Changing a nanobody against a halobacterial DUF7344 protein

The target is a DUF7344 domain-containing protein from Halobacteria, possibly just one domain of it: MQTNQTGRSPMPDSDGTIKWGDLLSSRRRALIAMVLLENSGGDPIDVGELATEVARLESQTQGPVDKKSRQSVYTTSTQYHLPKLDSANVINYDSTTVAPGEHLRRYYAFAVLLPGSEIESRPLSP

The starting binder is a nanobody (VHH) of 112 residues: EVQLVESGGGLVQAGGSLRLSCVASGIDVEKSPLAWYRQPPGNERDWVATIFKKVIVYADSVKGRFTVSRDNAKNTLYLQMNSLEPEDTATYYCWDWFNNIWGQGTLVTVSS

Predicted complex (target, then binder):
């Protein structure tokens, strides 16, 4: 990567375990990081509570969260997003709780450089 | 409908200060990461800073000189720019990460 993430395709170097481009391709994964960073003191958060807060952010409402939306967040997070983030040391995930990992702030800094809607609409592999 | 309207740009001498405002409507400024970007004449749009709730991150080039703040009651984002340099000359934009919505921009010119 030629620049220090100054507005050009900011891809972290591959460490051989997970591709940061793939990790940054999901709006939902970025929202998971946001919820964890805002959680007081970086304490572990229940996966169910995390799913509720991510769904709330996705709906852009302070009101009740639609049950189907929360279930979608919960299912995809436990099956795909949380394992991916855990493998890259962005979070620590033990199937019931999620806590900040070593790279949480770095991941968040990159995630907010890319538009959330455009990230989800762009394929990363053929 | 989400709208972002920047203001506060103008001409300022090097070493001076300026405060930009971004008034949001159609969103709550607490619900999305909001960012300042700038586009120098003839150049790419560069990231300046992002704020989401309590977390603020800055580009290295502006750390210590620029400060982002937010007034939730006015649904407004601010950029306080101090120790301005000619290289800070740019059109400054407010950006909503969630909706990928830009404001119209406000021009800052720093004379040497």
């Amino acid at each position: 990567m030629q620049t220090n993430q100054t507005g050009r395709s900011p891809m972290p170097d591959s460490d051989g375990t997970i591709k940061w481009g793939d990790l940054l391709s999901s709006r939902r994964r970025a929202l998971i990081a946001m919820v964890l960073l805002e959680n007081s003191g970086g304490d572990p958060i229940d996966v169910g509570e995390l799913a509720t807060e991510v769904a709330r952010l996705e709906s852009q409402t302070q009101g009740p969260v639609d049950k189907k939306s929360r279930q979608s967040v919960y299912t995809t997070s436990t099956q795909y997003h949380l394992p991916k983030l855990d493998s890259a040391n962005v979070i620590n995930y033990d199937s019931t709780t999620v806590a900040p990992g070593e790279h949480l702030r770095r991941y968040y800094a990159f995630a907010v450089l890319l538009p959330g809607s455009e990230i989800e609409s762009r394929p990363l592999s053929p | 409908e989400v709208q972002l309207v920047e203001s506060g740009g103008g001409l300022v001498q090097a070493g001076g200060s300026l405060r930009l405002s971004c008034v949001a409507s159609g969103i709550d400024v607490e619900k999305s990461p909001l960012a300042w970007y700038r586009q120098p004449p003839g150049n790419e749009r560069d990231w300046v800073a992002t704020i989401f709730k309590k977390v603020i991150v800055y580009a290295d080039s502006v750390k210590g000189r620029f400060t982002v703040s937010r007034d939730n009651a006015k649904n407004t984002l601010y950029l306080q720019m101090n120790s301005l340099e000619p290289e800070d000359t740019a059109t400054y934009y407010c950006w909503d990460w969630f909706n990928n919505i830009w404001g119209q921009g406000t021009l800052v010119t720093v004379s040497s």

Residues are numbered sequentially along each chain, not by an antibody scheme. The site on the target is mostly helical, taking in residues from R27 to E38, L57 and E58, Y108 to L113, and G116 to I119. Loops supply Q60, T61, Q62, L114 and P115. The surface thus mixes hydrophobic side chains with charged and polar ones.

All structures and outcomes here are a model's predictions, plausible but never checked by experiment. Each variant is compared with the parent sequence, meaning the best design up to that point. At the outset this is the starting nanobody, which the model cannot place on the target with any certainty.

Variant 1 combines K54R in the binder's CDR2 with F98D in CDR3, and the predicted effect is negative. K54R keeps a positive charge, while F98D replaces an aromatic ring with a small acid that is costly to bury. Neither this variant nor the parent sequence has a dependable position on the target, so contacts cannot explain the difference.

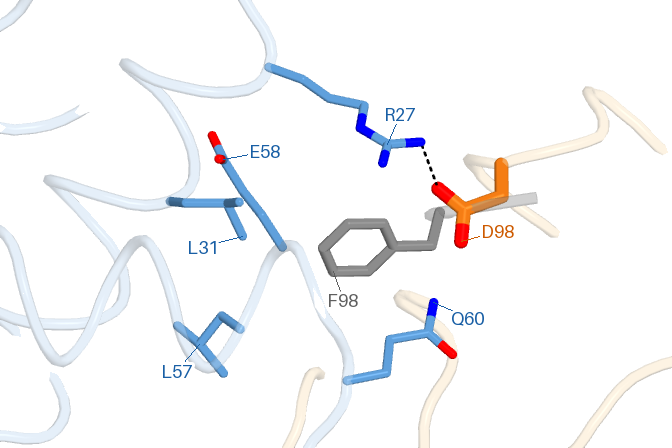
F98D near target R27, L31, L57, E58 and Q60, with the old side chain in gray, the new one in orange and the target's residues in blue. These views use one predicted model apiece and draw its polar contacts as dashes; some don't hold up in repeat predictions, and the text doesn't count them.

Variant 2, with I27Q in CDR1 and F52I and V55R in CDR2, is predicted to bind worse. Two hydrophobic side chains become polar or charged, and a flat ring becomes a branched chain. The binding position remains uncertain, and no single change can be blamed.

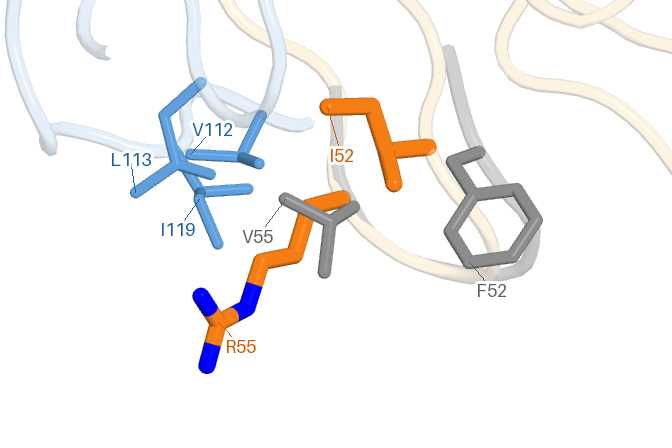
F52I and V55R with target V112, L113 and I119, the old binder superimposed on the new pose.

Variant 3 makes one change in each CDR: S32G, V55T and W95Y. By the model, it is less likely to bind. Glycine loosens the backbone, threonine puts a hydroxyl into a valine-like shape, and tyrosine has a smaller ring system than tryptophan. There is still no trustworthy interface in which to weigh these effects.

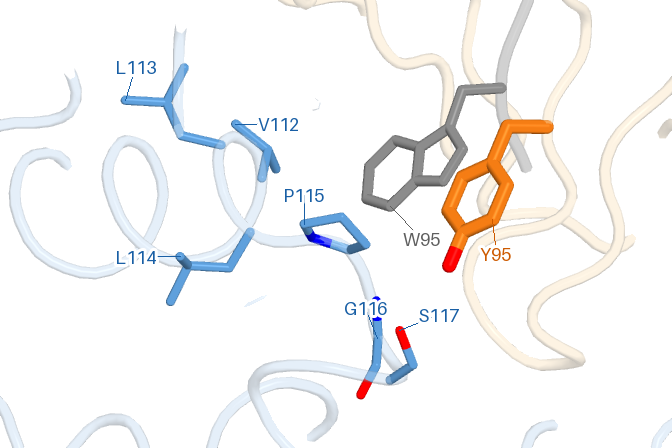
W95Y beside the target stretch from V112 to S117.

Variant 4 carries only P33L, in CDR1, and is computed to be unfavorable. Leucine lifts proline's constraint on the backbone and adds hydrophobic bulk. No reliable placement follows, so freeing the backbone here does not appear to be enough in itself.

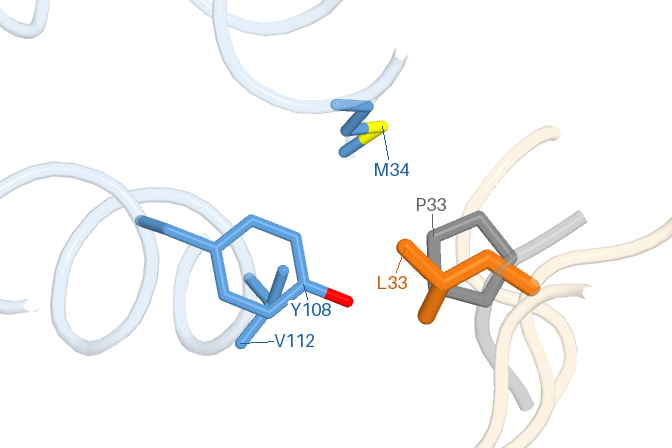
P33L with target M34, Y108 and V112.

Variant 5 pairs T50S in CDR2 with W97F in CDR3, and the predicted effect is negative. Both changes trim a side chain: position 50 loses a methyl group, and position 97 loses ring area and a hydrogen-bond donor. With the complex undefined before and after, neither loss can be tied to a target residue.

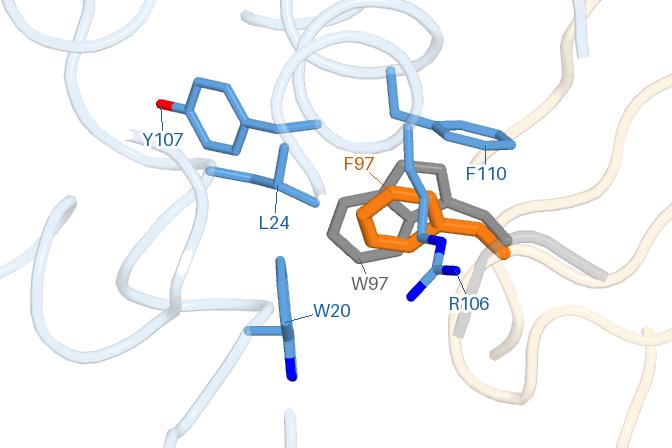
W97F with target W20, L24, R106, Y107 and F110, the old binder superimposed on the new pose.

With K53N alone, in CDR2, variant 6 is predicted to bind worse. A long, positively charged side chain becomes a short, neutral amide. Again the model settles on no particular way of docking the nanobody.

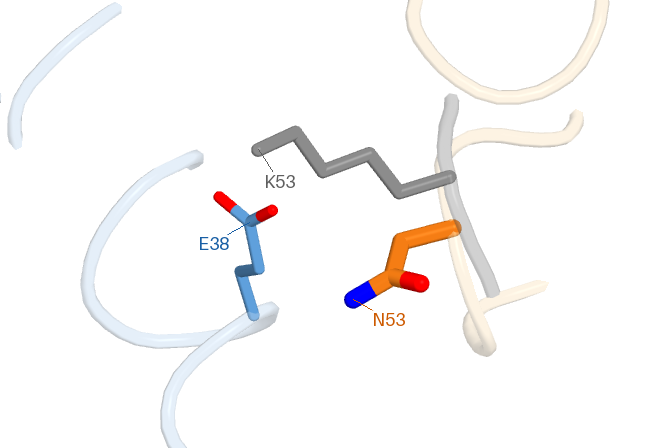
K53N and target E38.

Variant 7 introduces K53V in CDR2 and F98V in CDR3, a pair computed to be unfavorable. Small branched side chains replace a charge and an aromatic ring. The placement stays unresolved and offers no explanation.

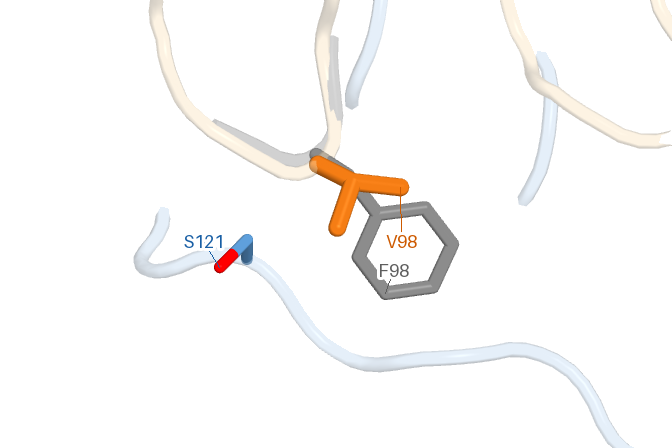
F98V and target S121, the old binder superimposed on the new pose.

Variant 8 has the single change K53H, and the model rates it less likely to bind. Histidine is shorter than lysine and mostly uncharged at neutral pH. Asparagine, valine and histidine all remove the charge at binder position 53, which may matter, but without dependable contacts that is only a guess. The starting nanobody is still the parent sequence.

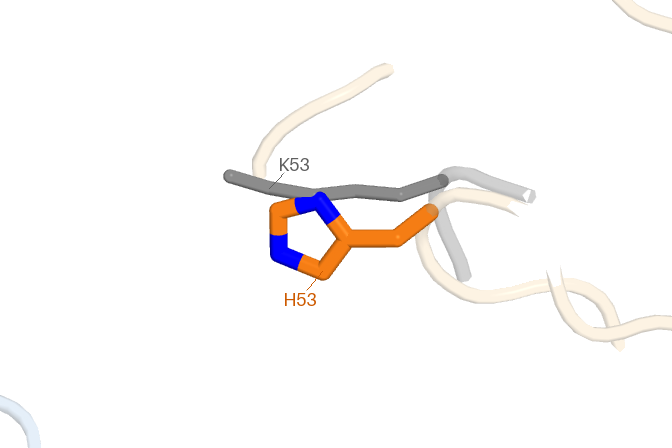
K53H, the old binder superimposed on the new pose, with no target residue near enough to draw.

Variant 9 makes two changes in CDR1, D28N and P33V, and the predicted effect is positive. The nanobody now takes up a well-defined position. Binder V33 rests against target M34, a natural pairing of hydrophobic side chains, while binder N28 only grazes target Q62. Since leucine at 33 was unfavorable, valine's compact shape may suit the spot better, but the loss of the negative charge at 28 could equally be responsible. Both changes are carried forward in the new parent sequence.

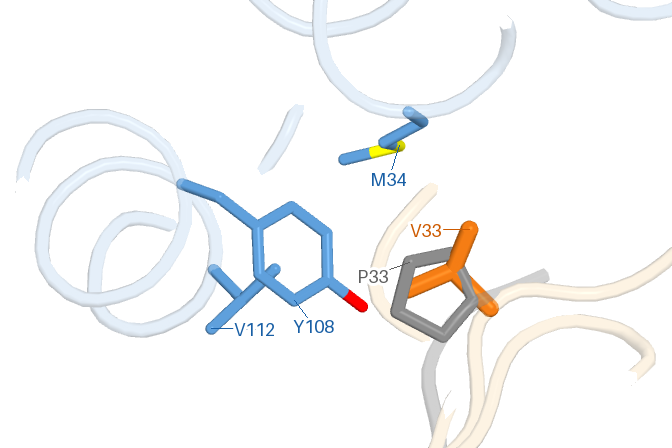
P33V with target M34, Y108 and V112.

Variant 10 combines K54R in CDR2 with N100L in CDR3, and the modelled interface deteriorates sharply. In the parent sequence, binder K54 forms a salt bridge with target E38, and binder N100 lies against target P115. After the changes, the model can no longer locate the binder reliably. Arginine could in principle keep the salt bridge, and leucine could sit against a proline, so the old contacts do not explain the loss. Chemically reasonable substitutions are not necessarily tolerated.

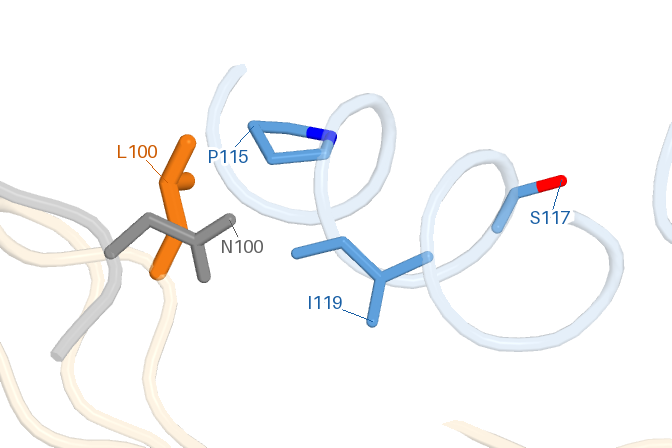
N100L with target P115, S117 and I119.

Variant 11 puts a large aromatic residue in each CDR, through E30F, F52W and F98W. It is predicted to bind far worse. Binder E30 has no consistent partner in the parent sequence, but both phenylalanines are well engaged: F52 with target M34, E38 and L57, and F98 with target R27, L31, L57 and Q60. The defined binding position disappears. Crowding by the larger rings is plausible, though this variant cannot show where.

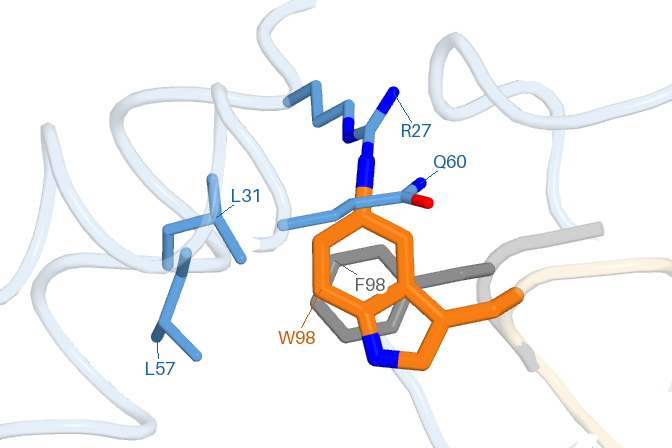
F98W with target R27, L31, L57 and Q60.

Variant 12 takes F52W by itself, and the predicted effect is strongly negative. The fit of binder F52 against target M34, E38 and L57 gives way to an uncertain placement of the whole nanobody. Tryptophan is also aromatic, so its extra size or different shape is the likely problem. This change alone could account for variant 11, which therefore says little about E30F or F98W.

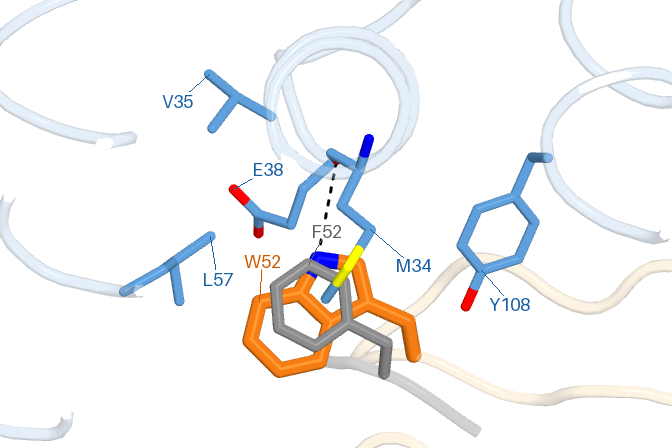
F52W with target M34, V35, E38, L57 and Y108.

Variant 13 carries F98H, in CDR3, and is less likely to bind, by the model. Binder F98 lies against the hydrophobic target residues L31 and L57, as well as R27 and Q60, whose side chains have nonpolar stems. With histidine there, the docking becomes unreliable. A smaller, more polar ring probably suits those surfaces less well.

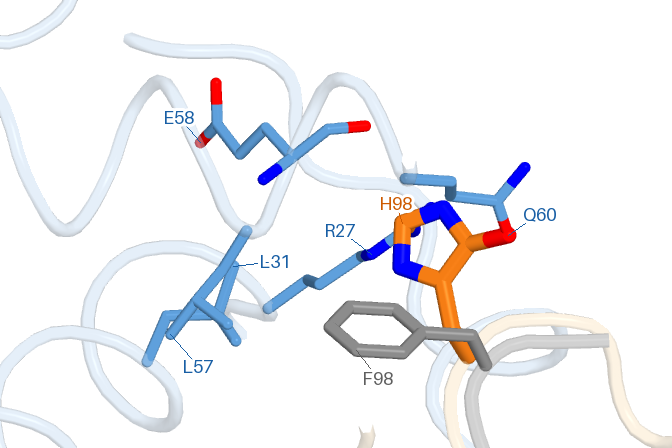
F98H with target R27, L31, L57, E58 and Q60.

Variant 14 brings together N28G and K31I in CDR1 and N99H in CDR3. The modelled interface improves greatly. Binder K31 meets only target Q62, whereas I31 lies along the loop of Q60, T61 and Q62. Polar residues still have carbon surfaces, and isoleucine may cover these without bringing a charge that needs to stay solvated. Binder G28 gives up the faint contact of N28 with Q62, though glycine may let CDR1 bend more easily. At position 99, light contact with target Q60 and S117 becomes firmer contact with Q60. This variant cannot separate the three changes, and all pass into the new parent sequence.

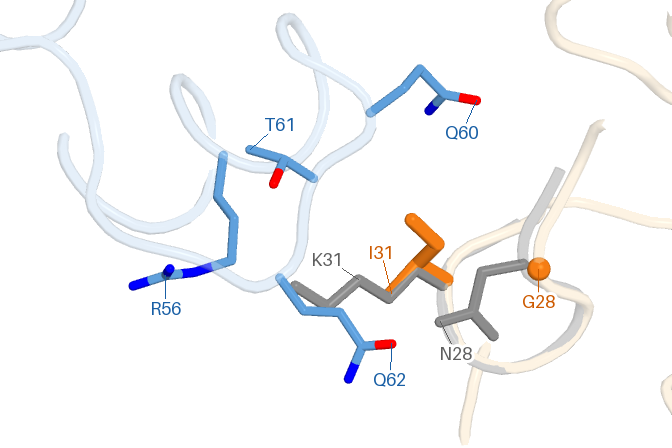
K31I and N28G with target R56, Q60, T61 and Q62.

Variant 15 makes the single change F98L, which is computed to be highly unfavorable. In the current parent sequence, binder F98 sits against target R27, E58 and Q60, and its backbone hydrogen-bonds to the backbone of target S117. Leucine keeps all of this except the contact with E58. Elsewhere, binder S32 gains a hydrogen bond to target Q60, and binder V55 loses touch with target L37. These shifts are modest for so large an effect. Taken with F98H, they suggest that the position needs a broad, flat, nonpolar ring, since neither a polar ring nor an aliphatic chain substitutes for it.

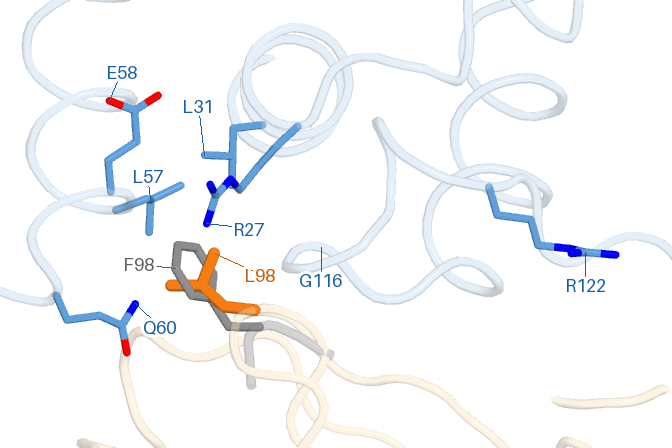
F98L with target R27, L31, L57, E58, Q60, G116 and R122.

Variant 16 changes two neighbors in CDR3, F98T and H99N, and is predicted to bind much worse. The contacts of binder F98, and that of H99 with target Q60, are replaced by no well-defined interface at all. Small, polar threonine is a likely cause given the other results at 98, but this pair does not isolate it.

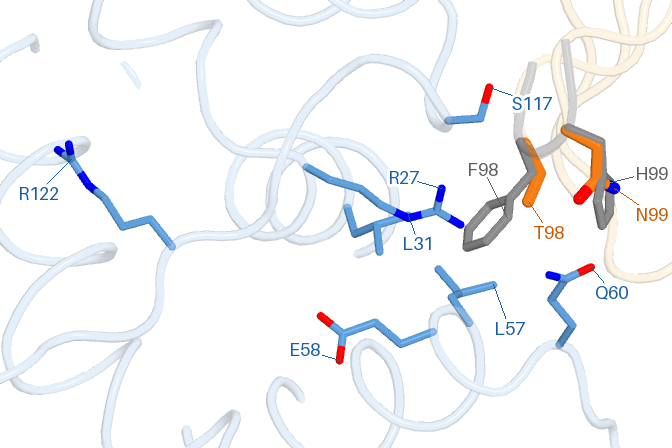
F98T and H99N with target R27, L31, L57, E58, Q60, S117 and R122.

Variant 17 makes H99N alone, and the modelled interface improves. Where binder H99 simply leans on target Q60, N99 forms a hydrogen bond with it. Asparagine's amide can both donate and accept, which makes it a good partner for glutamine. The change is kept in the parent sequence, and it clarifies two earlier results. The loss in variant 16 points to F98T. And because asparagine is the original residue at 99, the gain in variant 14 evidently comes from N28G, K31I or the two together.

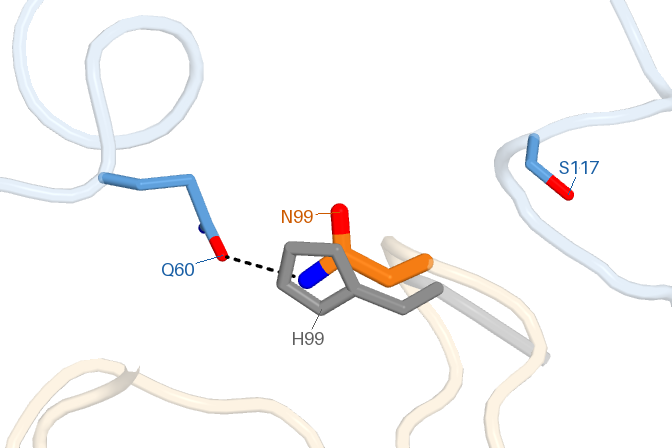
H99N with target Q60 and S117.

Variant 18 combines E30H and I31S in CDR1 with W95Y in CDR3. The predicted effect is strongly negative. In the parent sequence, binder E30 now hydrogen-bonds to target Q62, I31 covers the Q60 to Q62 loop, and W95 rests on target L114 and P115. The variant has no dependable placement. It swaps out a hydrogen-bond acceptor and shrinks two hydrophobic side chains, so any of the three changes could contribute.

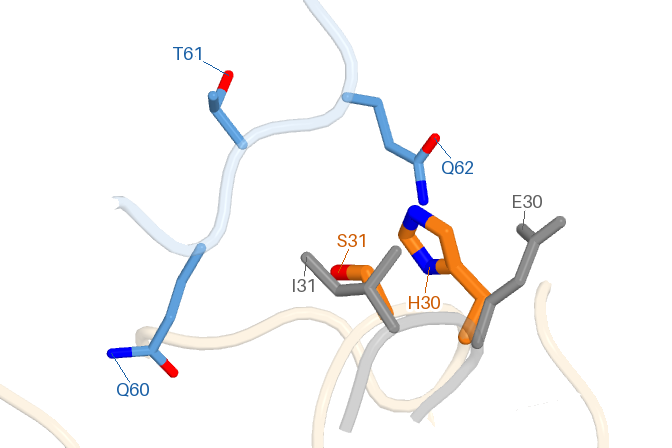
I31S and E30H with target Q60, T61 and Q62.

The best design overall is variant 17, which differs from the start by D28G, K31I and P33V, all in CDR1. It has a confidently modelled interface and is predicted to bind far better than the starting nanobody.

Its sequence is: EVQLVESGGGLVQAGGSLRLSCVASGIGVEISVLAWYRQPPGNERDWVATIFKKVIVYADSVKGRFTVSRDNAKNTLYLQMNSLEPEDTATYYCWDWFNNIWGQGTLVTVSS

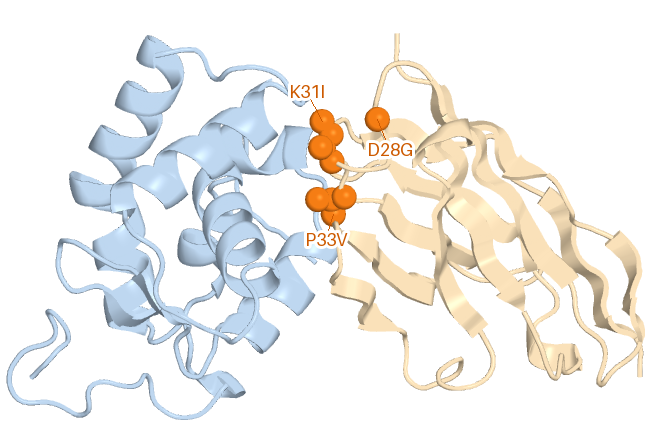
The whole final complex, with the target in pale blue, the binder in pale orange and the side chains that differ from the start as orange spheres.

For this target, the predictions favor a binder that covers the hydrophobic part of the site with aromatic rings. Binder W97 has the most extensive contacts, reaching target R27, A30, L31, M34, V112, P115 and G116. It also hydrogen-bonds to the backbone of A111 and L114, and backbone to backbone with G116. Binder W95 and N100 flank target P115, while F98 meets R27, E58 and Q60 and pairs its backbone with S117. Neither tryptophan is changed in isolation, so the case for them rests mainly on their contacts. The evidence is more direct for phenylalanine at 98, and for phenylalanine over tryptophan at 52, against target M34, E38 and L57.

Around these rings, the modelled interface uses mostly compact, nonpolar surfaces: binder V33 against target M34, T50 against V112, and V55 and V57 against Y108, with V55 also reaching L37 and E38. Binder K53 lies against target E38, and framework W47 covers target L113. At the target's Q60 to Q62 loop, the predictions favor isoleucine at binder position 31, accompanied by glycine at 28, with hydrogen-bonding side chains on either side: E30 for Q62 and N99 for Q60.

The model argues against enlarging F52 to tryptophan, replacing F98 with a smaller or more polar residue, and putting histidine in place of N99. It also disfavors K54R with N100L, and E30H with I31S and W95Y, although only as combinations.